# Shaping a nanobody against an OmpH family protein

The target is an OmpH family outer membrane protein from Bacteroidota.

Target sequence: MKKLLKVALVALCFLSVGNFAKAQSKIGYINFDGLIGQMPEAKTVKSQLDIYSKQFTDQLAAMQTELQNKGQEFQKTQASMTDAVRSAKQAELQDIQKRMQDYNTNAQQKFEEKSNELIKPLSDKAHTAVEAVAKEKGYTYVVNSAQTQFIVAPVTDDLMEAVKAKLGIK

Starting nanobody, numbered sequentially rather than by an antibody scheme: QVKLEESGGGLVQAGGSLRLSCAASGSIFLIEYTGWFRQAPGKEREFVADIERIFGSTYYADSVKGRFTIYRDNYKNTVYLQMNSLKPEDTAVYYCNAYVKALDEDYWGQGTQVTVSS

Co-folded model of the target and the binder:
Amino acid sequence: MKKLLKVALVALCFLSVGNFAKAQSKIGYINFDGLIGQMPEAKTVKSQLDIYSKQFTDQLAAMQTELQNKGQEFQKTQASMTDAVRSAKQAELQDIQKRMQDYNTNAQQKFEEKSNELIKPLSDKAHTAVEAVAKEKGYTYVVNSAQTQFIVAPVTDDLMEAVKAKLGIK
Amino acid sequence: QVKLEESGGGLVQAGGSLRLSCAASGSIFLIEYTGWFRQAPGKEREFVADIERIFGSTYYADSVKGRFTIYRDNYKNTVYLQMNSLKPEDTAVYYCNAYVKALDEDYWGQGTQVTVSS
Repeated sequence: MKKLLKVALVALCFLSVGNFAKAQSKIGYINFDGLIGQMPEAKTVKSQLDIYSKQFTDQLAAMQTELQNKGQEFQKTQASMTDAVRSAKQAELQDIQKRMQDYNTNAQQKFEEKSNELIKPLSDKAHTAVEAVAKEKGYTYVVNSAQTQFIVAPVTDDLMEAVKAKLGIK
Repeated sequence: QVKLEESGGGLVQAGGSLRLSCAASGSIFLIEYTGWFRQAPGKEREFVADIERIFGSTYYADSVKGRFTIYRDNYKNTVYLQMNSLKPEDTAVYYCNAYVKALDEDYWGQGTQVTVSS
């Protein structure tokens, strides 16, 4: 009876130790943006964005040329204008400047929207690979180090090489 | 049509830290790389670090790896250079640089002085 109680007490201690070991969290990290940029598909995305942005580059250059030409002509001829013509030409120059700024803002927004659209398939594929590696290596959380400045981050918790291997990169 | 404004330079003792900032304006979606170069007195301008616009890939000169970190804030259109464990050899004028691929042109900031005392 007393020997059986001692064995049961020791067995209970082992069960308690095992339960505490499962409660630990493990945090990994990866430069997720850098990972996506190393994927083979990233070169195609860059080429598509270069082509997409050329329309904006060409239009902004044309608007800047128009502003420069009309501004120089105004400067040369304003003294011979009537007050009404001078005011109309000044308003025209201000309108071109406003349209250029609005166009630049719109072009920037369209570029970001297109960029997100083209990156999404790559991001989804990379996300799946990170999840698989996290499960294989027992990581509870994975932080994107491209968006987080760590004060301390152990090198052994950097998942980049493992995730690149999962994706067949290199 | 890209403008760059640098800040954050100054005097710091060896082993200290500084953070440089480079705010970009204009047609920033045309930029392929934003980064930093430095020029010490009597030396040629040398590459320090850059960051790629689309994917945020970073690249560092060997002389600064592990001590300097380049990163960006897309909300502010600003690129930062965190410089830790500074050495007297890091003393230079630091220039922000932006490369526009469509024009094959580099744009430069005015430069900011970093001085590391021994």

All structures and binding outcomes here are computed predictions, not measurements.

## Position 54 in CDR2

The first mutant, Ile54Leu, is predicted to stabilize the complex. The binder's isoleucine rests against target Leu49 and Phe111, whereas leucine keeps only the Leu49 contact. Meanwhile, binder Leu103 in CDR3 gains contact with target Thr57. Moving the side chain's branch point may let the loops settle differently, although the local contacts do not explain the gain. This mutant becomes the baseline, the best design so far, on which the next substitutions are made.

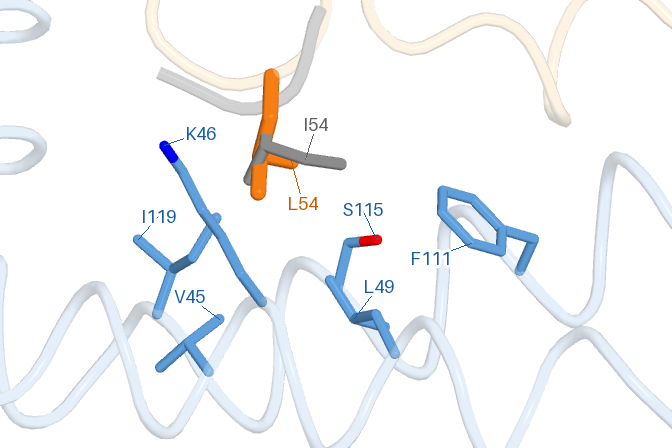
Ile54Leu near target Leu49 and Phe111, with the old side chain in gray, the new one in orange and target residues in blue. Each close-up shows one of several predicted models, with close polar atoms joined by dashes; the description keeps to bonds found in a majority of the models.

Relative to the baseline, Leu54Tyr is predicted to bind far worse. Tyrosine still touches target Leu49, reaches target Lys46 and Phe111, and hydrogen-bonds to target Asp50. More contacts need not mean a better fit: the rigid ring may be too bulky for this site. Leu54 stays.

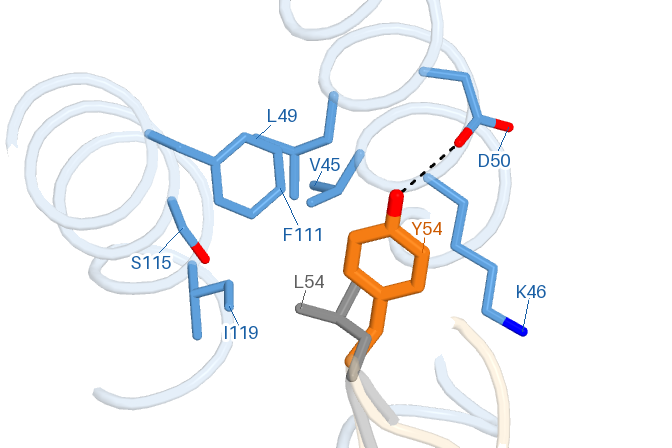
Leu54Tyr among target Lys46, Leu49, Asp50 and Phe111.

## Positions 27 and 29 in CDR1

The predicted effect of Ser27Gln with Phe29Leu on binding is strongly negative. In the baseline, binder Ser27 hydrogen-bonds to target Asn104, and binder Phe29 lies against target Phe56, Ala107, Gln108 and Phe111. The mutant cannot be placed reliably on the target, so its contacts are unknown. Lengthening the polar side chain or removing the ring could each be responsible, and neither change is kept.

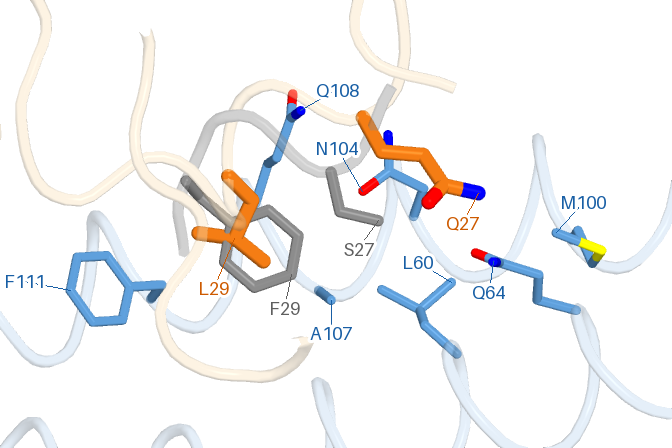
Ser27Gln and Phe29Leu near target Asn104, Ala107, Gln108 and Phe111.

## CDR2 and its neighboring loops

Together, Leu54Ile and Ala102Glu destabilize the modelled complex. Isoleucine regains target Phe111, while binder Leu103 loses target Thr57, reversing the shifts seen in the first mutant. Where alanine only grazes target Thr57, glutamate packs against it and forms a hydrogen bond, but also comes close to target Asp58. Repulsion between those negative charges may add to the cost of restoring isoleucine. The baseline stands.

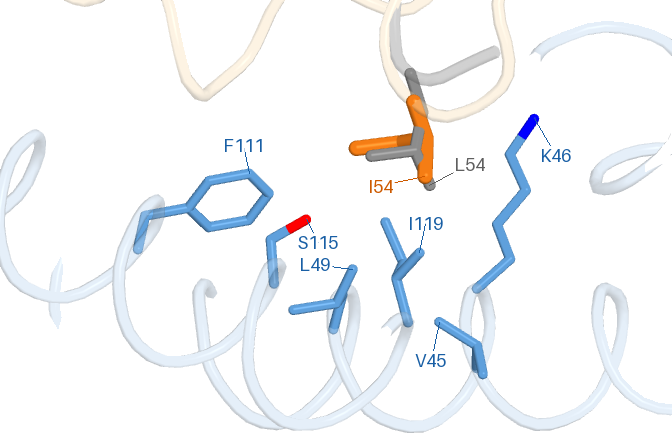
Leu54Ile beside target Leu49 and Phe111.

Compared with the baseline, Leu54Glu is expected to bind much more weakly. Glutamate still meets target Leu49, and binder Ile28 and Arg53 gain contacts with target Gln108 and Phe111, respectively. A carboxylate is costly to pull away from water and place against a hydrophobic neighbor, which plausibly outweighs those additions. Leucine is retained.

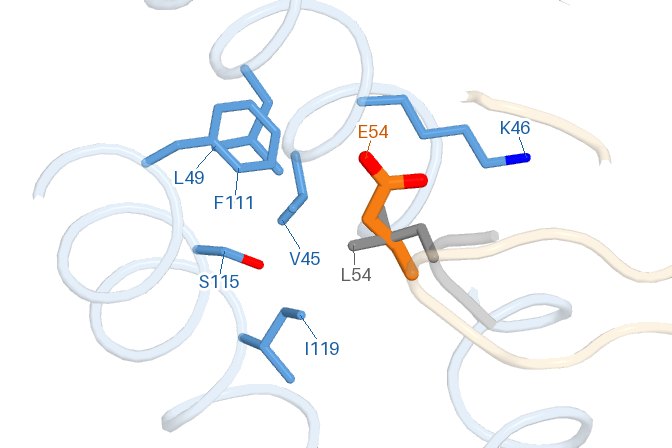
Leu54Glu near target Val45, Leu49 and Ile119.

Ile28Leu with Arg53Asp has a negative effect on predicted binding. The original side chains only brush target Gln108 and Phe111, respectively, and neither replacement makes a lasting contact. Such small differences leave the result unexplained, though loop shape or the charge reversal could matter. Both substitutions are dropped.

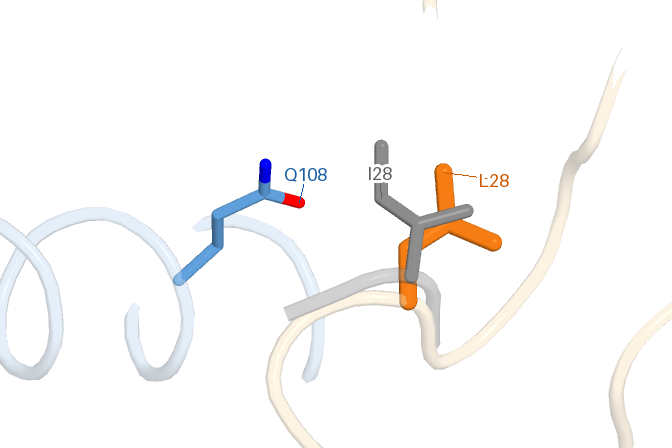
Ile28Leu beside target Gln108.

Ser57Leu stabilizes the computed complex. Serine has no consistent partner on the target, but leucine reaches target Gly34 and Gly37. Because glycines lack side chains, they leave a shallow patch of helix surface that a nonpolar group can cover, and that is the likely benefit here. Leu57 joins the baseline.

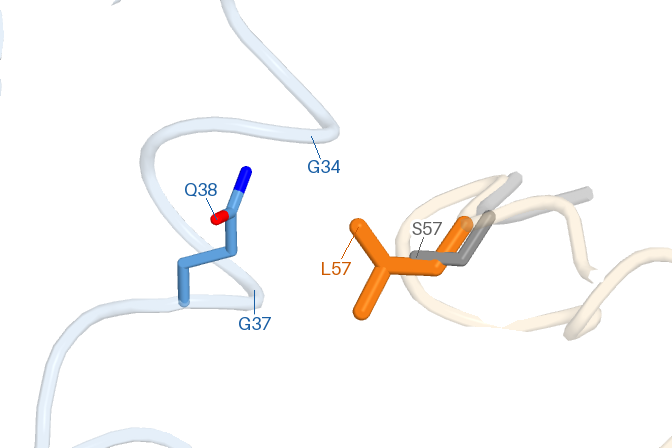
Ser57Leu near target Gly34, Gly37 and Gln38.

## The helix around target Asp50 and Thr57

Relative to the baseline, Ala102Ser with Leu103Ala is predicted to bind better. Both original CDR3 residues lean on target Thr57. Ala103 keeps that contact, while Ser102 now meets target Ser53 and makes a backbone hydrogen bond with target Asp50. Elsewhere, binder Phe29 loses target Phe56, and binder Glu52 loses its salt bridge to target Lys46. Small side chains may help CDR3 lie along this polar helix face, but the two contributions cannot be separated. Both are carried forward.

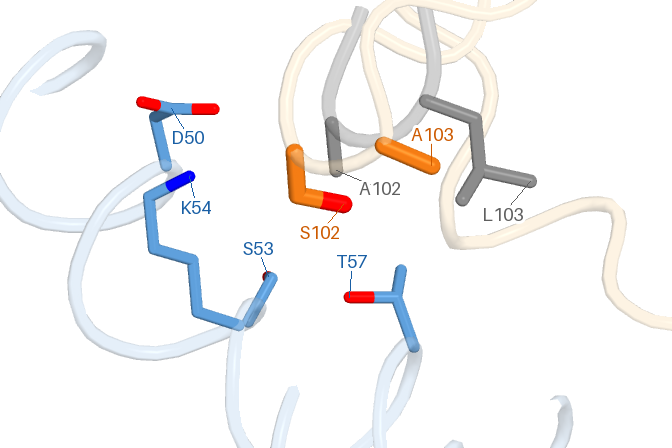
Ala102Ser and Leu103Ala along target Asp50, Ser53, Lys54 and Thr57.

The computed effect of Ile28Thr with Glu32Asn on binding is positive. Position 28 has no stable contact before or after. Glu32 only skims target Lys46, whereas Asn32 hydrogen-bonds to target Asp50, and binder Ser102 gains a backbone hydrogen bond with target Thr57. A neutral amide should suit an acidic neighbor better than another carboxylate does, though an indirect contribution from threonine remains possible. Both enter the baseline.

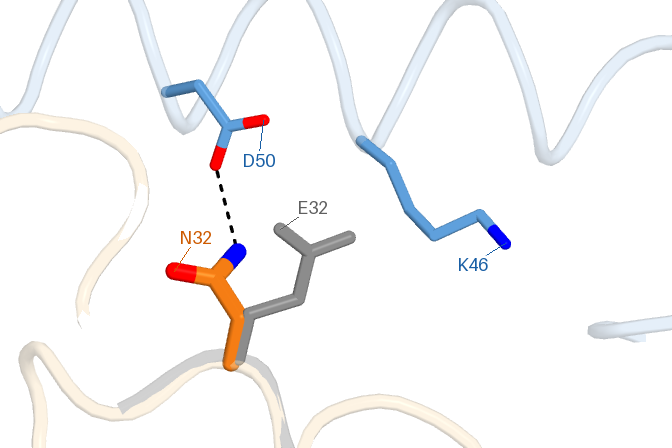
Glu32Asn near target Lys46 and Asp50.

Leu57Thr with Ala103Leu is predicted to destabilize the complex. Threonine gives up the contacts with target Gly34 and Gly37. Leu103 touches target Thr57 as alanine does, but its neighbors shift: binder Lys101 loses target Asp50, and binder Ser102 loses target Ser53 and trades its backbone hydrogen bond with Thr57 for another hydrogen bond to that residue. Either loop could account for the decline, and the baseline is unchanged.

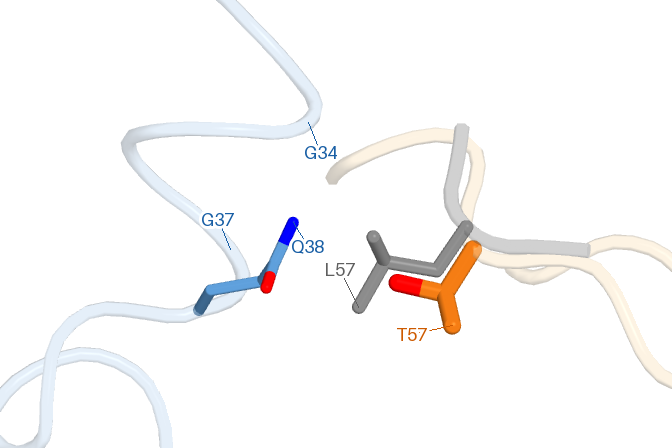
Leu57Thr near target Gly34, Gly37 and Gln38.

## The surface shared by CDR1 and CDR3

Against the baseline, Leu30Ser with Ser102Phe is expected to bind far worse. Leu30 sits on target Phe56 and Thr57, while serine only grazes target Ser53 and Thr57. Phe102 spreads over target Asp50, Lys54 and Thr57 but lacks the backbone hydrogen bond, and binder Ser27 also loses its bond to target Asn104. Reduced hydrophobic packing and a large ring on a polar surface may both hurt. Neither substitution is kept.

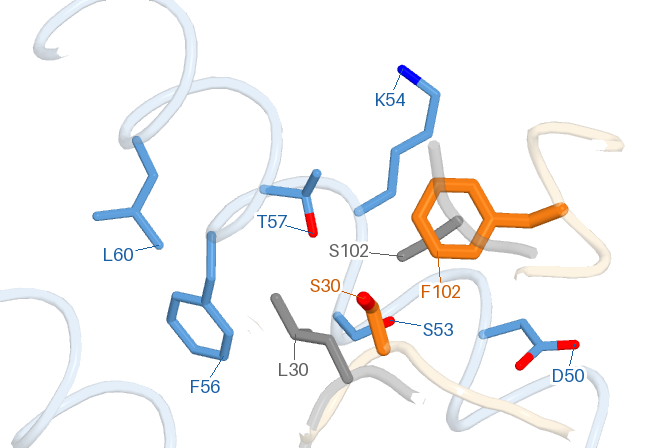
Leu30Ser and Ser102Phe near target Asp50, Lys54, Phe56 and Thr57.

Phe29Gly has a negative effect on modelled binding. The ring's contacts with target Ala107, Gln108 and Phe111 give way to a backbone hydrogen bond with Gln108. Binder Leu30 picks up target Phe111, apparently without making up for the missing ring, and glycine may also loosen the loop. Phe29 stays.

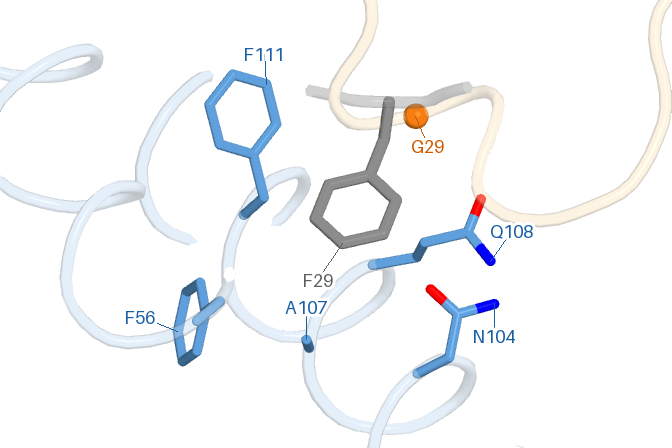
Phe29Gly near target Ala107, Gln108 and Phe111.

Leu30Tyr with Val100Thr destabilizes the predicted complex. Tyrosine keeps target Thr57 but loses target Phe56, and threonine loses valine's faint touch on Thr57. Both replacements at position 30 give up Phe56, suggesting that leucine fits it best, although neither is tested alone. The baseline holds.

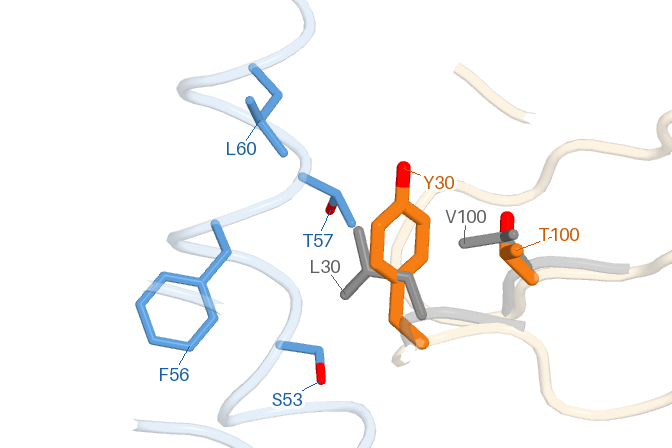
Leu30Tyr and Val100Thr near target Phe56 and Thr57.

Relative to the baseline, Gly26Asp with Ser102Met is predicted to bind much worse. Gly26 lightly touches target Asn104, and aspartate finds no steady partner. Methionine contacts target Asp50 and Lys54 in place of Ser53 and Thr57, losing the backbone hydrogen bond. Binder Leu30, Leu54 and Lys101 also lose target Thr57, Ile119 and Asp50, respectively. Bulk at 102 may again unsettle the interface, though replacing the flexible glycine could contribute. Both are discarded.

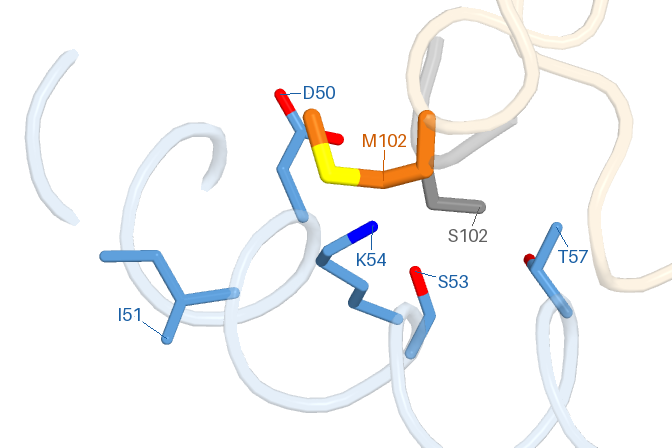
Ser102Met along target Asp50, Ser53, Lys54 and Thr57.

## Around target Lys46 and Asn104

The predicted effect of Glu52Asp with Val100Ile on binding is about neutral. Aspartate forms a salt bridge with target Lys46, which glutamate now scarcely reaches, while isoleucine brushes target Thr57 just as valine does. A salt bridge may only repay the cost of drawing its charges away from water, or the two substitutions may offset each other. The baseline is retained.

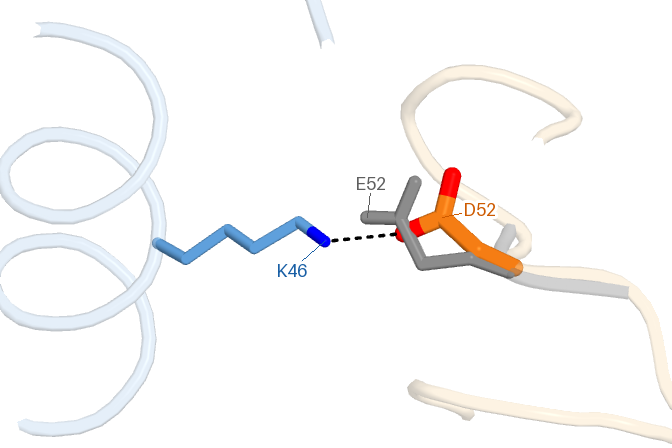
Glu52Asp beside target Lys46.

Ser27Asp with Tyr33Arg is predicted to destabilize the complex severely. In the baseline, Ser27 hydrogen-bonds to target Asn104 and Tyr33 grazes target Lys46, but the mutant has no trustworthy bound arrangement to compare. Arginine could repel the lysine. Both mutants that replace Ser27 also lack a reliable placement, which suggests that the serine matters without proving it. Neither substitution is adopted.

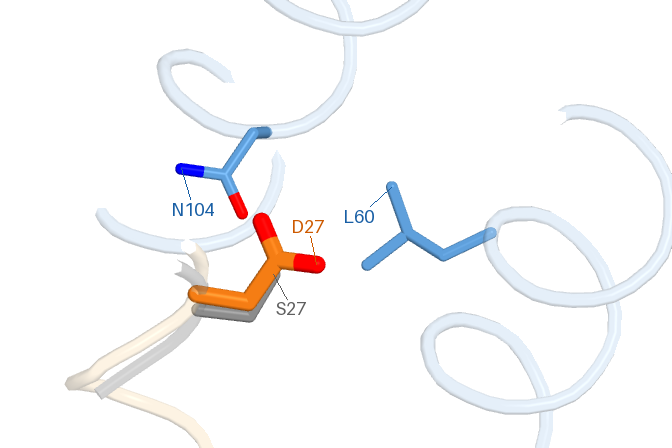
Ser27Asp near target Leu60 and Asn104, with the mutant laid onto the baseline's pose.

## Around target Gly34 and Gly37

Compared with the baseline, Phe55Leu with Ser102Gly is expected to bind far more weakly. Phe55 nestles among target Ile36, Gly37, Ala42, Lys46 and Ile119. Leucine loses both isoleucines, and the backbone-to-backbone hydrogen bond moves from target Gly34 to Gly37. Gly102 gives up serine's packing and hydrogen bond, hardly touching target Thr57. A salt bridge appears between binder Arg72 and target Asp33, but seemingly cannot compensate for thinner packing at both sites. Phe55 and Ser102 stay.

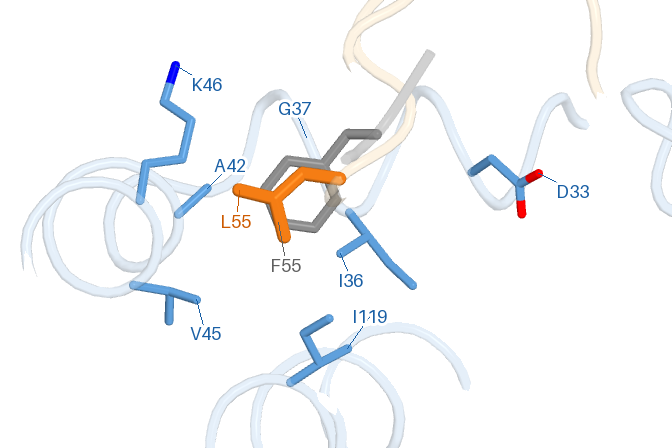
Phe55Leu among target Ile36, Gly37, Ala42, Lys46 and Ile119.

Leu57Ser with Ala103Leu has a negative effect on computed binding. Serine loses target Gly34 and Gly37, undoing a substitution that helps on its own. Leu103 keeps target Thr57, but again binder Lys101 loses target Asp50, and binder Ser102 loses target Ser53 and its backbone bond to Thr57. The repetition suggests that leucine at 103 disturbs its CDR3 neighbors. Neither change is kept.

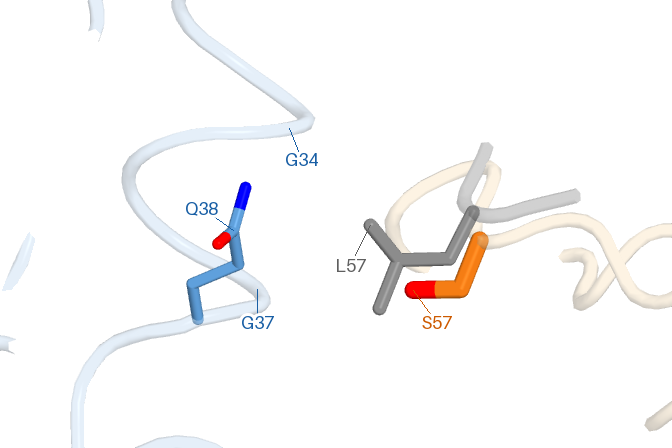
Leu57Ser near target Gly34, Gly37 and Gln38.

## The whole interface

The best design combines Ile28Thr, Glu32Asn, Ile54Leu, Ser57Leu, Ala102Ser and Leu103Ala. It is predicted to bind far better than the starting nanobody, and its interface is modelled with confidence.

Final sequence: QVKLEESGGGLVQAGGSLRLSCAASGSTFLINYTGWFRQAPGKEREFVADIERLFGLTYYADSVKGRFTIYRDNYKNTVYLQMNSLKPEDTAVYYCNAYVKSADEDYWGQGTQVTVSS

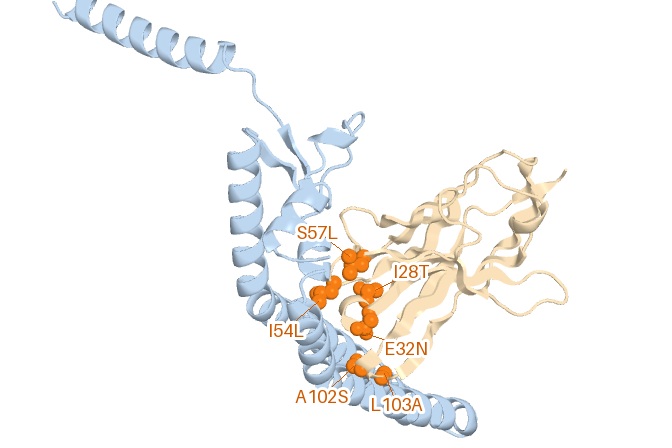
The final complex, with the target in pale blue, the binder in pale orange and side chains that differ from the start as orange spheres.

The predictions favor a binder with hydrophobic side chains sized to their sites. Single substitutions give the clearest support: leucine at 54 against target Leu49 and Ile119, leucine at 57 over target Gly34 and Gly37, and phenylalanine at 29 against target Ala107, Gln108 and Phe111. Paired substitutions also suggest keeping the ring of Phe55 near target Ile36 and Ile119, and Leu30 against target Phe56.

The polar preferences rest on paired changes and are less certain. They point to compact, neutral hydrogen-bonding residues: Ser27 for target Asn104, Asn32 for target Asp50, and Ser102 for target Ser53 and Thr57, with a small alanine beside it at 103. The predictions argue against a carboxylate or a bulky ring at 54, short polar residues at 57, large side chains at 102, and removing either phenylalanine, even when the change brings a new hydrogen bond or salt bridge.